# Fitting a minibinder to the arginine-rich face of YajD

An arginine projected from a helix of our target, the putative HNH nuclease YajD, offering both a charged tip and a greasy stem to an 88-residue minibinder. Every structure and outcome here came from computation, and none was confirmed by experiment.

The target: MPRKPKRPCSFPGCPELTDGRYCDMHQRQMDAYYNKYERDPQTRKRYDRRWKRIRDRYISEHPLCEECQKYGRLTPAEEVHHIIPLSKGGTNADSNLMSLCKQCHSSITAREGERWARR

The starting binder: GEAIEARIEENEREIAEADRLAEQDEKAKAKNQEYLESLKASGNLTPEDLKVVERVEPEQPKIMAEMFDELEEEKAKYERMIRALKAQ

Predicted structure:
């Protein structure tokens, strides 16, 4: 029987070829993430606390809305936005985060919702 | 046995991660102070912009203190677990 052609891992930046959506390493990572959230309340609490820390640290380093700054305005940041959503392979790395005021967060979220709905 | 030692090592890793995060928090504090001071020193702030800076300045130390307290609470929890595991 001919072998199925391999395809690149769907995790952003991963060069590995795989038979599935993710290479073995990233598939285990994705499975571990979902299993921990659903199996162990202490682990879920730890992950929620972990995100809160990342968010608070990022805002402490970026206390002004990054979107407003593009237009020369200084507005306090109140939210942290994932540029690429976690569900689409994004990470919590600083390169994938933006600090935003509530207005910009709502506008960007609505724009992204419309974009994903069309595609 | 080996299962107890694995649990101790897991808790020790959590303590080490908390120490790493505390170090990261100190860098974030310094970075925030440098950023806000640089913004004020630029001379480009309108009175309205200065009000925004003055509003955010005191909130960042409050956030950082809360983060420190949470790390200390987590470390104490893991240290208690290690002591309990070693008593078995």
């Amino acid at each position: 029987m001919p072998r199925k052609p391999k395809r690149p891992c769907s995790f952003p930046g991963c060069p590995e070829l795989t038979d599935g959506r993710y290479c073995d390493m990233h598939q285990r990572q994705m499975d571990a993430y979902y299993n921990k959230y659903e199996r162990d309340p202490q682990t879920r609490k730890r992950y929620d606390r972990r995100w809160k820390r990342i968010r608070d640290r990022y805002i402490s380093e970026h206390p002004l809305c990054e979107e407003c700054q593009k237009y020369g305005r200084l507005t306090p940041a109140e939210e942290v936005h994932h540029i690429i959503p976690l569900s689409k392979g994004g990470t919590n790395a600083d390169s994938n985060l933006m600090s935003l005021c509530k207005q910009c967060h709502s506008s960007i979220t609505a724009r992204e919702g419309e974009r994903w709905a069309r595609r | 046995g080996e299962a107890i030692e694995a649990r101790i090592e897991e808790n020790e890793r959590e303590i080490a991660e908390a120490d790493r995060l505390a170090e990261q928090d100190e860098k974030a504090k310094a970075k925030n102070q440098e950023y806000l001071e640089s913004l004020k020193a630029s001379g480009n702030l309108t009175p309205e912009d200065l009000k925004v800076v003055e509003r955010v300045e005191p909130e960042q130390p409050k956030i950082m203190a809360e983060m420190f307290d949470e790390l200390e609470e987590e470390k104490a929890k893991y240290e208690r677990m290690i002591r309990a595991l070693k008593a078995q």

That arginine, target R53, met binder L21 and D25 on helix 1, and M67 and L71 on helix 2. Further along, target P63, L64, L74 and P76 formed a nonpolar patch. Each round made substitutions in the template, the best binder so far.

## Round 1: E17->P + A28->T

E17->P + A28->T was predicted to weaken binding. On helix 1, E17 had grazed target R50 and A28 had rested against target E61. The variant could not be placed reliably, perhaps because proline disrupted the helix.

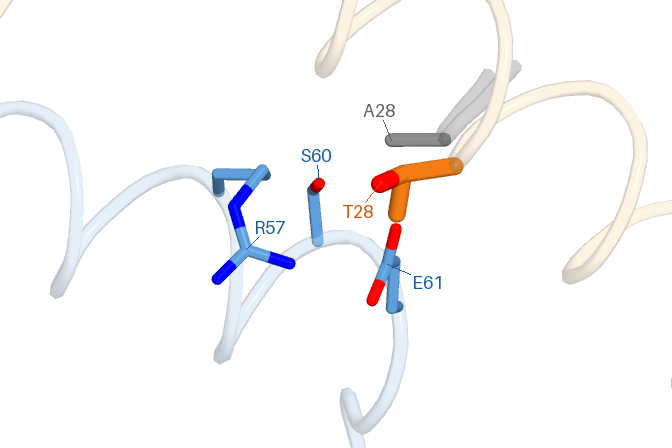
A28->T overlaid on the template's pose near target R57, S60 and E61, with the old side chain gray, the new one orange and target residues blue. Throughout, dashed lines are the polar contacts of just the one model drawn; the text follows the consensus of the predictions, so the two can differ.

## Round 2: L21->I + L39->K + E66->W + E70->I

The L21->I + L39->K + E66->W + E70->I variant lost predicted affinity. No clear pose emerged, but isoleucine could not have kept E70's salt bridge to target K52, and lysine put a charge where L39 had brushed target L64.

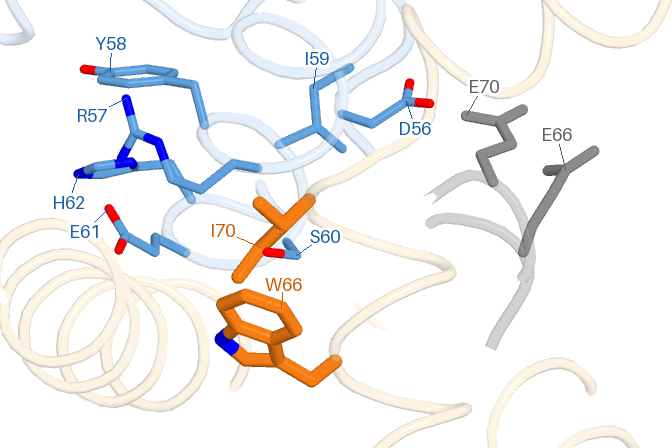
E70->I and E66->W on the template's pose, with target D56 through H62.

## Round 3: Q60->N + Y78->P

The Q60->N + Y78->P substitutions reduced computed affinity. On helix 2, Q60 had lain against target S60 and P63, while Y78 had hydrogen-bonded to target R46. The new placement was uncertain; proline may have both removed that bond and distorted the helix.

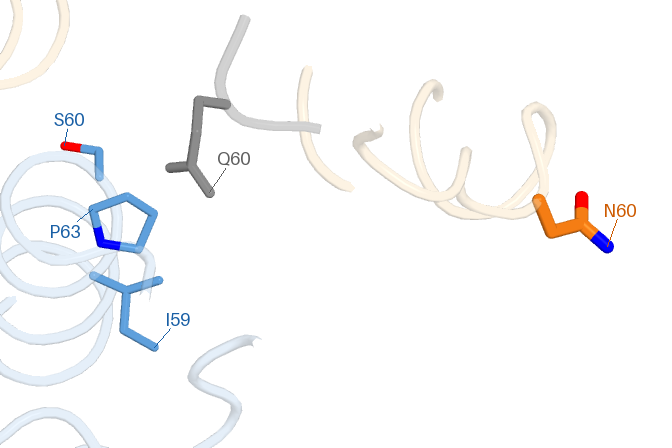
Q60->N on the template's pose, beside target I59, S60 and P63.

## Round 4: E14->Q + Q24->E + M67->Q + E74->L

In modelled binding, E14->Q + Q24->E + M67->Q + E74->L was inferior to the template. M67 had spread across target R53, D56 and R57, and E74 had paired with target R49. Losing nonpolar packing and a charge pair could explain this, though no dependable pose showed it.

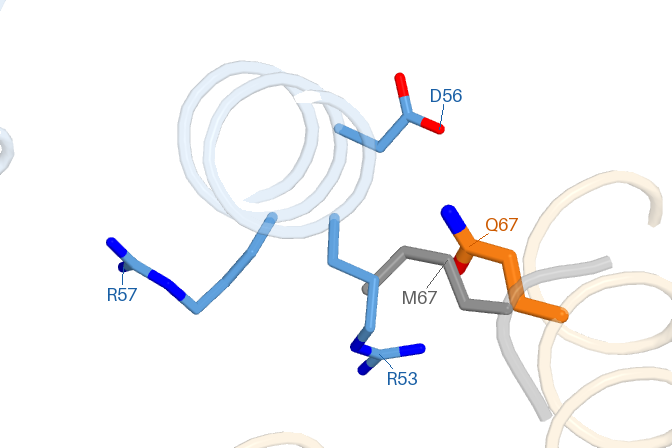
M67->Q on the template's pose, among target R53, D56 and R57.

## Round 5: E14->W + L45->I + V52->N + E74->D

The predicted effect of E14->W + L45->I + V52->N + E74->D on binding was negative. V52, on helix 2, had nestled among target L74, T75 and P76. The new contacts were unresolved, but polar asparagine probably suited that patch poorly.

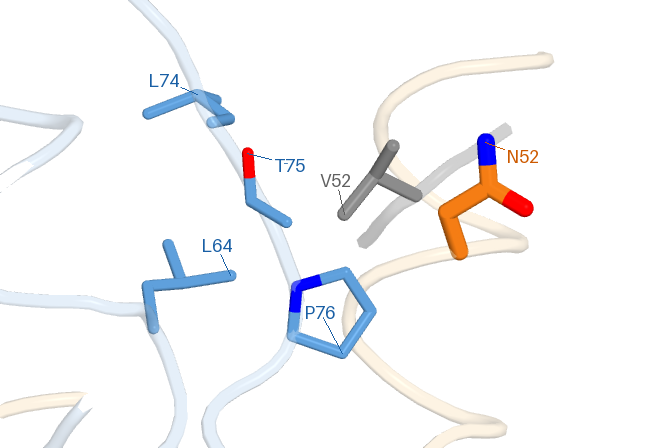
V52->N on the template's pose, with target L64, L74, T75 and P76.

## Round 6: D49->Q + Q60->K

In our calculations, D49->Q + Q60->K was predicted to weaken binding. D49 had leaned on target L74, and Q60 on target S60 and P63. The variant found no convincing pose; a lysine charge beside the proline ring may have been costly.

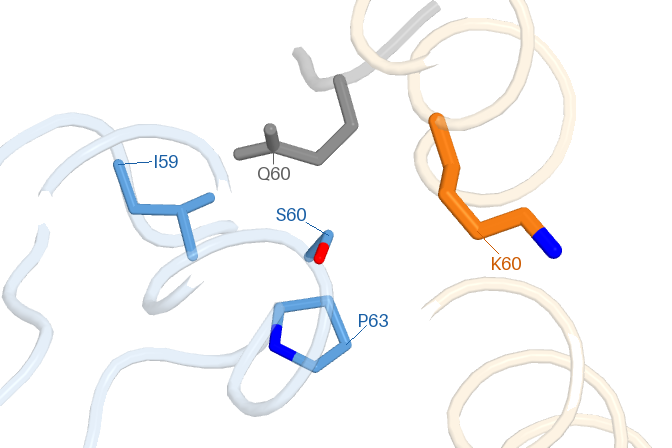
Q60->K with target I59, S60 and P63.

## Round 7: L21->I + D49->E + E66->D + E74->I

The L21->I + D49->E + E66->D + E74->I variant was expected to lose affinity. L21 had pressed against target R53, and E74 had formed a salt bridge with target R49. Removing that acid plausibly hurt, although the new geometry remained unclear.

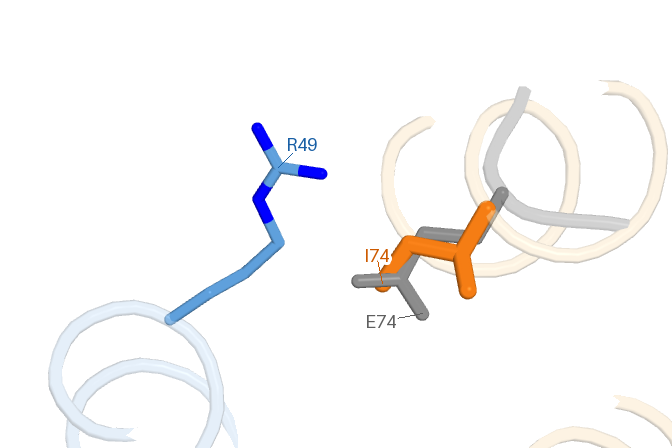
E74->I on the template's pose, beside target R49.

## Round 8: R20->K + V52->I + R55->E + Y78->D

The R20->K + V52->I + R55->E + Y78->D substitutions lowered predicted affinity and left the pose in doubt. Isoleucine may have crowded V52's seat by target L74 and P76, while aspartate probably lacked Y78's reach toward target R46.

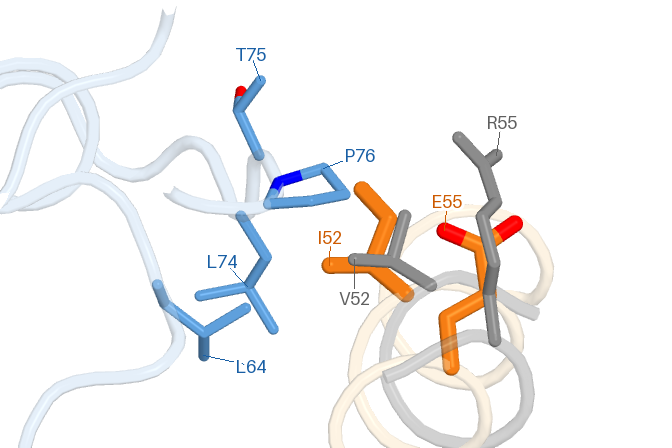
V52->I and R55->E on the template's pose, with target L64, L74, T75 and P76.

## Round 9: E17->L + Q24->I + A28->G + D49->E

For predicted binding, E17->L + Q24->I + A28->G + D49->E fell below the template. Q24, A28 and D49 had touched target R57, E61 and L74, respectively. Without a trustworthy new pose, the contacts did not explain the decline.

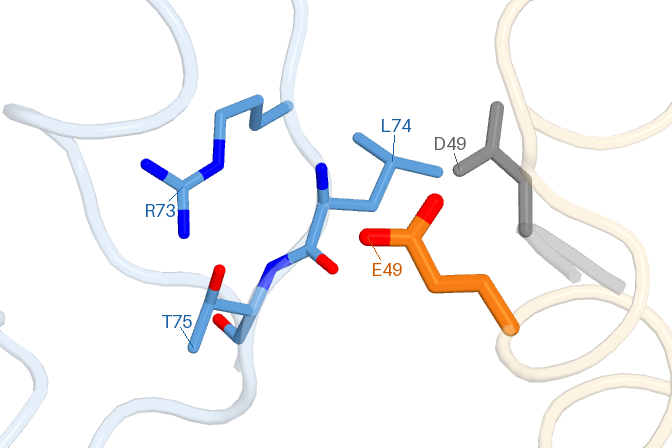
D49->E on the template's pose, near target R73, L74 and T75.

## Round 10: K31->R + L45->V + E70->D + Y78->F

The computed effect of K31->R + L45->V + E70->D + Y78->F on binding was negative. Even these conservative changes left the binder's position uncertain. Phenylalanine lacked the hydroxyl that presumably bonded to target R46, and aspartate may have fallen short of E70's partner, target K52.

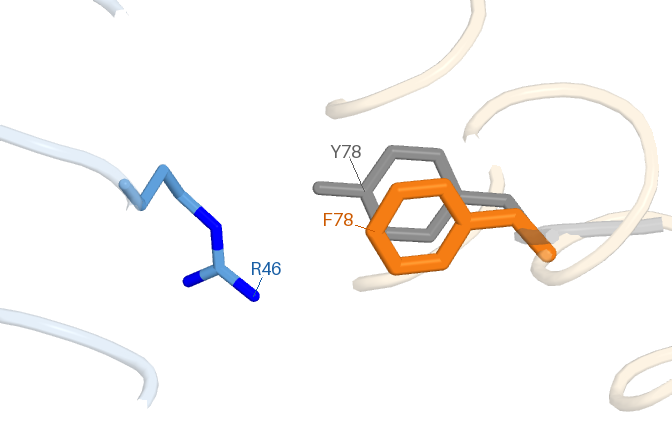
Y78->F on the template's pose, beside target R46.

## Round 11: D25->E + Y35->S

D25->E + Y35->S was predicted to loosen binding. On helix 1, D25 had paired with target R53, and Y35 had covered target P63 and L64. No reliable complex emerged, and serine was probably too small to replace the ring.

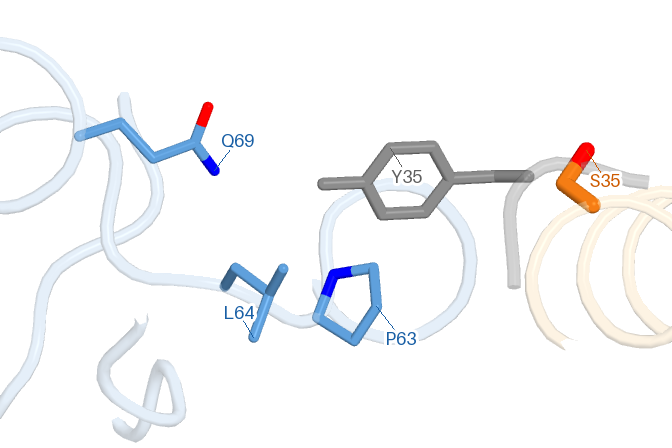
Y35->S with target P63, L64 and Q69.

## Round 12: A28->S + R55->D + E70->Y + L71->K

The A28->S + R55->D + E70->Y + L71->K variant lost modelled affinity and had no well-defined pose. Tyrosine removed the acid facing target K52. Where L71 had lain against target R53, lysine may have introduced repulsion.

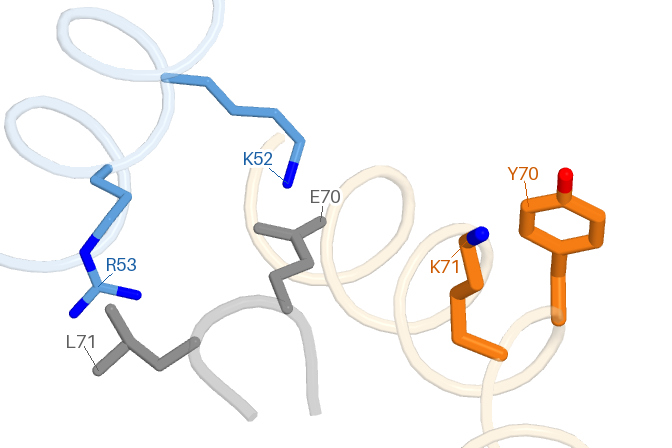
E70->Y and L71->K on the template's pose, with target K52 and R53.

## Round 13: A28->L + L36->F + M67->L + E74->I

The A28->L + L36->F + M67->L + E74->I substitutions reduced expected affinity. The new contacts could not be established, but larger side chains may have crowded target E61 and P63, and target R49 again lost its acidic partner.

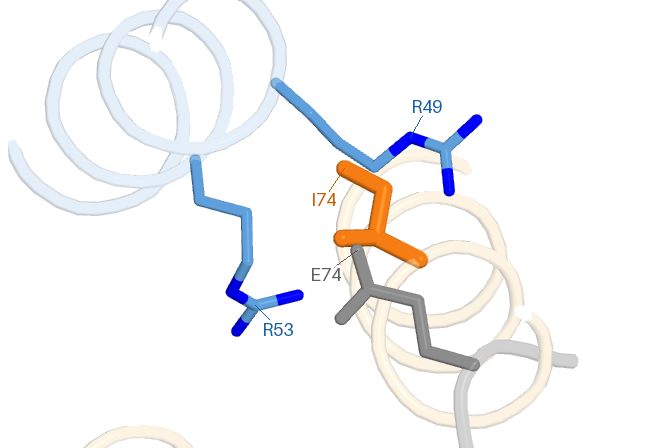
E74->I on the template's pose, with target R49 and R53.

## Round 14: E66->H + L71->D

In computed binding, E66->H + L71->D was inferior to the template, which was still the starting design. E66 had only skimmed target K52, whereas L71 had supported target R53. The pose was uncertain, but an opposite charge apparently did not replace leucine's packing.

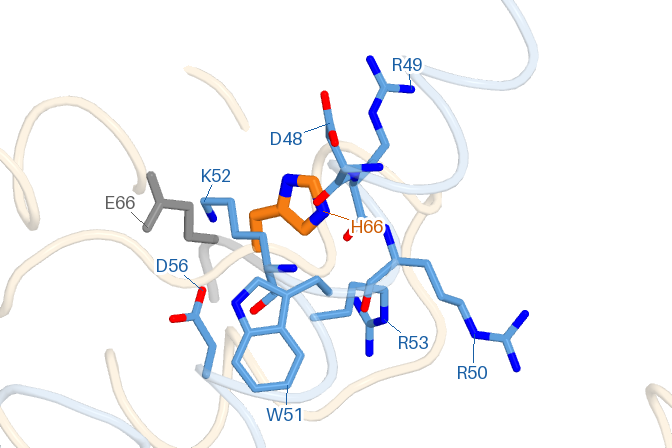
E66->H on the template's pose, with target residues including R49, K52, R53 and D56.

## Round 15: E10->D + Q24->L + N32->G + K77->E

E10->D + Q24->L + N32->G + K77->E had a large positive effect on predicted binding, and all four entered the template. On helix 2, K77 had held a positive charge near target R49; E77 formed a salt bridge with it. Turning repulsion into attraction was a plausible cause, though no variant isolated it.

On helix 1, position 10 had no lasting contact before or after, and L24 gave up Q24's contact with target R57. N32 had rested on target S60, whereas G32 only grazed that region. Perhaps this let the helix settle differently, since binder A28 now reached target R57 and binder L36 met target P63 and L64. Binder Y78 lost its hydrogen bond to target R46.

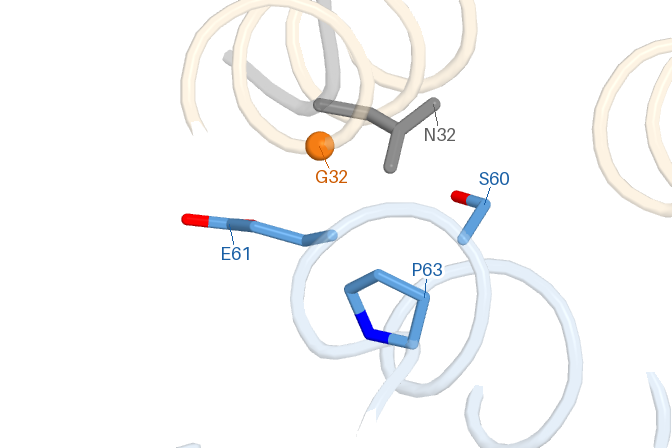
N32->G with target S60, E61 and P63.

## Round 16: K31->L + L39->T + E66->M + L71->F

K31->L + L39->T + E66->M + L71->F was predicted to weaken binding sharply. In the new template, K31 had met target E61, E66 had paired with target K52, and L71 had touched target R53. The variant lacked a credible pose; lost charges or the bulkier ring could have contributed.

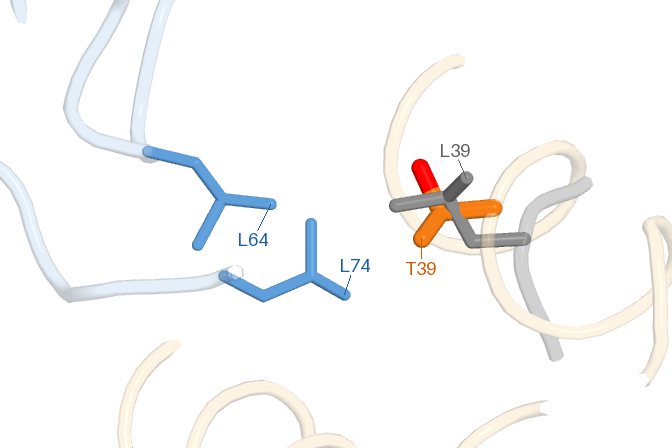
L39->T on the template's pose, near target L64 and L74.

## Round 17: D49->L + E66->Q

The D49->L + E66->Q variant lost a great deal of predicted affinity and could not be positioned reliably. Leucine might have suited D49's neighbour, target L74, and glutamine removed a like charge near target D56. Any benefit was perhaps outweighed by losing E66's salt bridge to target K52.

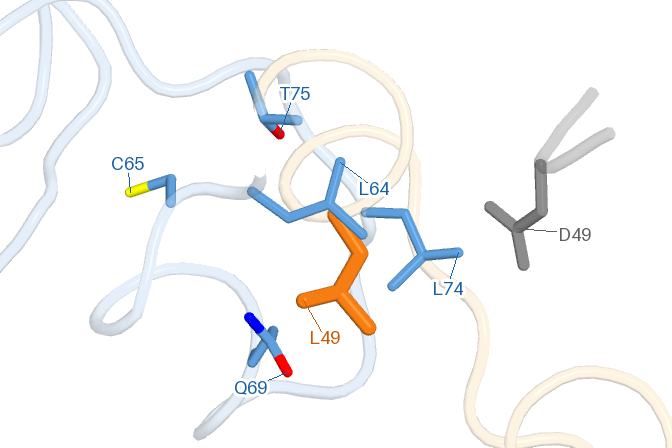
D49->L on the template's pose, with target L64, Q69, L74 and T75.

## Round 18: A28->V + L71->M

The A28->V + L71->M substitutions greatly reduced computed affinity. A28 had fitted against target R57 and E61, and L71 against target R53. Both positions stayed nonpolar, suggesting a problem of shape, although no firm pose confirmed it.

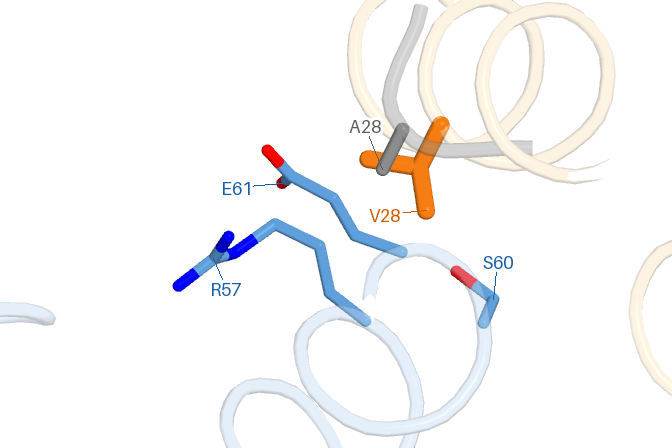
A28->V on the template's pose, near target R57, S60 and E61.

## Round 19: L21->S + Q60->V

In predicted binding, L21->S + Q60->V was superior to the template, and both were kept. L21 had simply leaned on target R53; S21 hydrogen-bonded to target R53 and R57. Q60 had touched target S60, and V60 also reached target P63, whose ring suited a nonpolar neighbour.

Elsewhere, binder N11 gained a hydrogen bond to target R46, while binder L24 packed against target R57 and binder D25 formed a salt bridge with it. Binder E66 no longer sat close to target D56. Either substitution, or both, could have driven the gain.

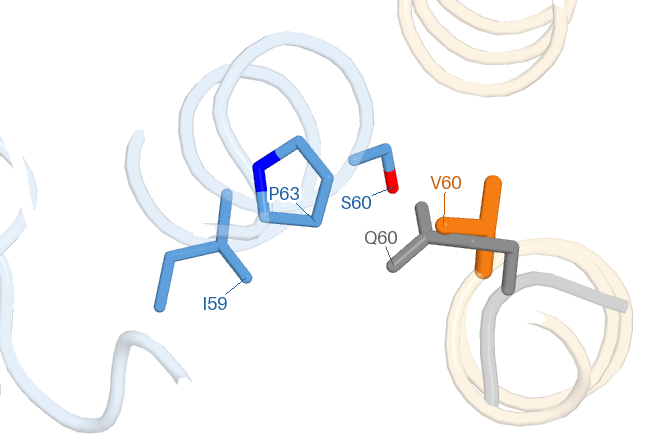
Q60->V with target I59, S60 and P63.

## What the predictions favored

The best design carried E10->D + L21->S + Q24->L + N32->G + Q60->V + K77->E. It was predicted to bind far better than the start, with a confidently modelled interface.

Its sequence: GEAIEARIEDNEREIAEADRSAELDEKAKAKGQEYLESLKASGNLTPEDLKVVERVEPEVPKIMAEMFDELEEEKAEYERMIRALKAQ

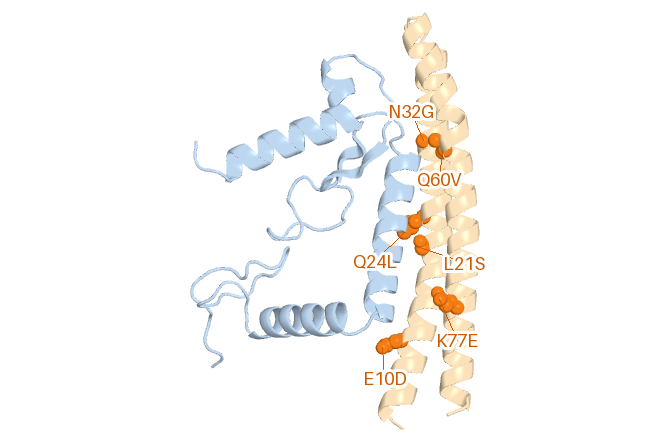
The final complex, with the target pale blue, the binder pale orange and side chains that differ from the start as orange spheres.

So what did this target want? Along its basic helix, the predictions favored binder acids: D25 for target R57, E70 for target K52, E74 for target R53, and E77 for target K45 and R49. Binder N11 and S21 supplied hydrogen bonds, while L24, M67, L71 and Y78 packed against the arginines. Target E61 took the opposite charge, from binder K31.

At the target's loop patch, the predictions favored nonpolar packing from binder Y35, L36, V52, V56 and V60. Between the two regions, they favored small residues at binder positions 28 and 32.

Because substitutions always came in groups, the warnings were tentative. Every variant replacing binder A28, D49, E66, E70, L71, E74 or Y78 fared worse. The predictions argued against helical prolines, positive charges facing the arginines, and trading salt-bridging acids for nonpolar bulk.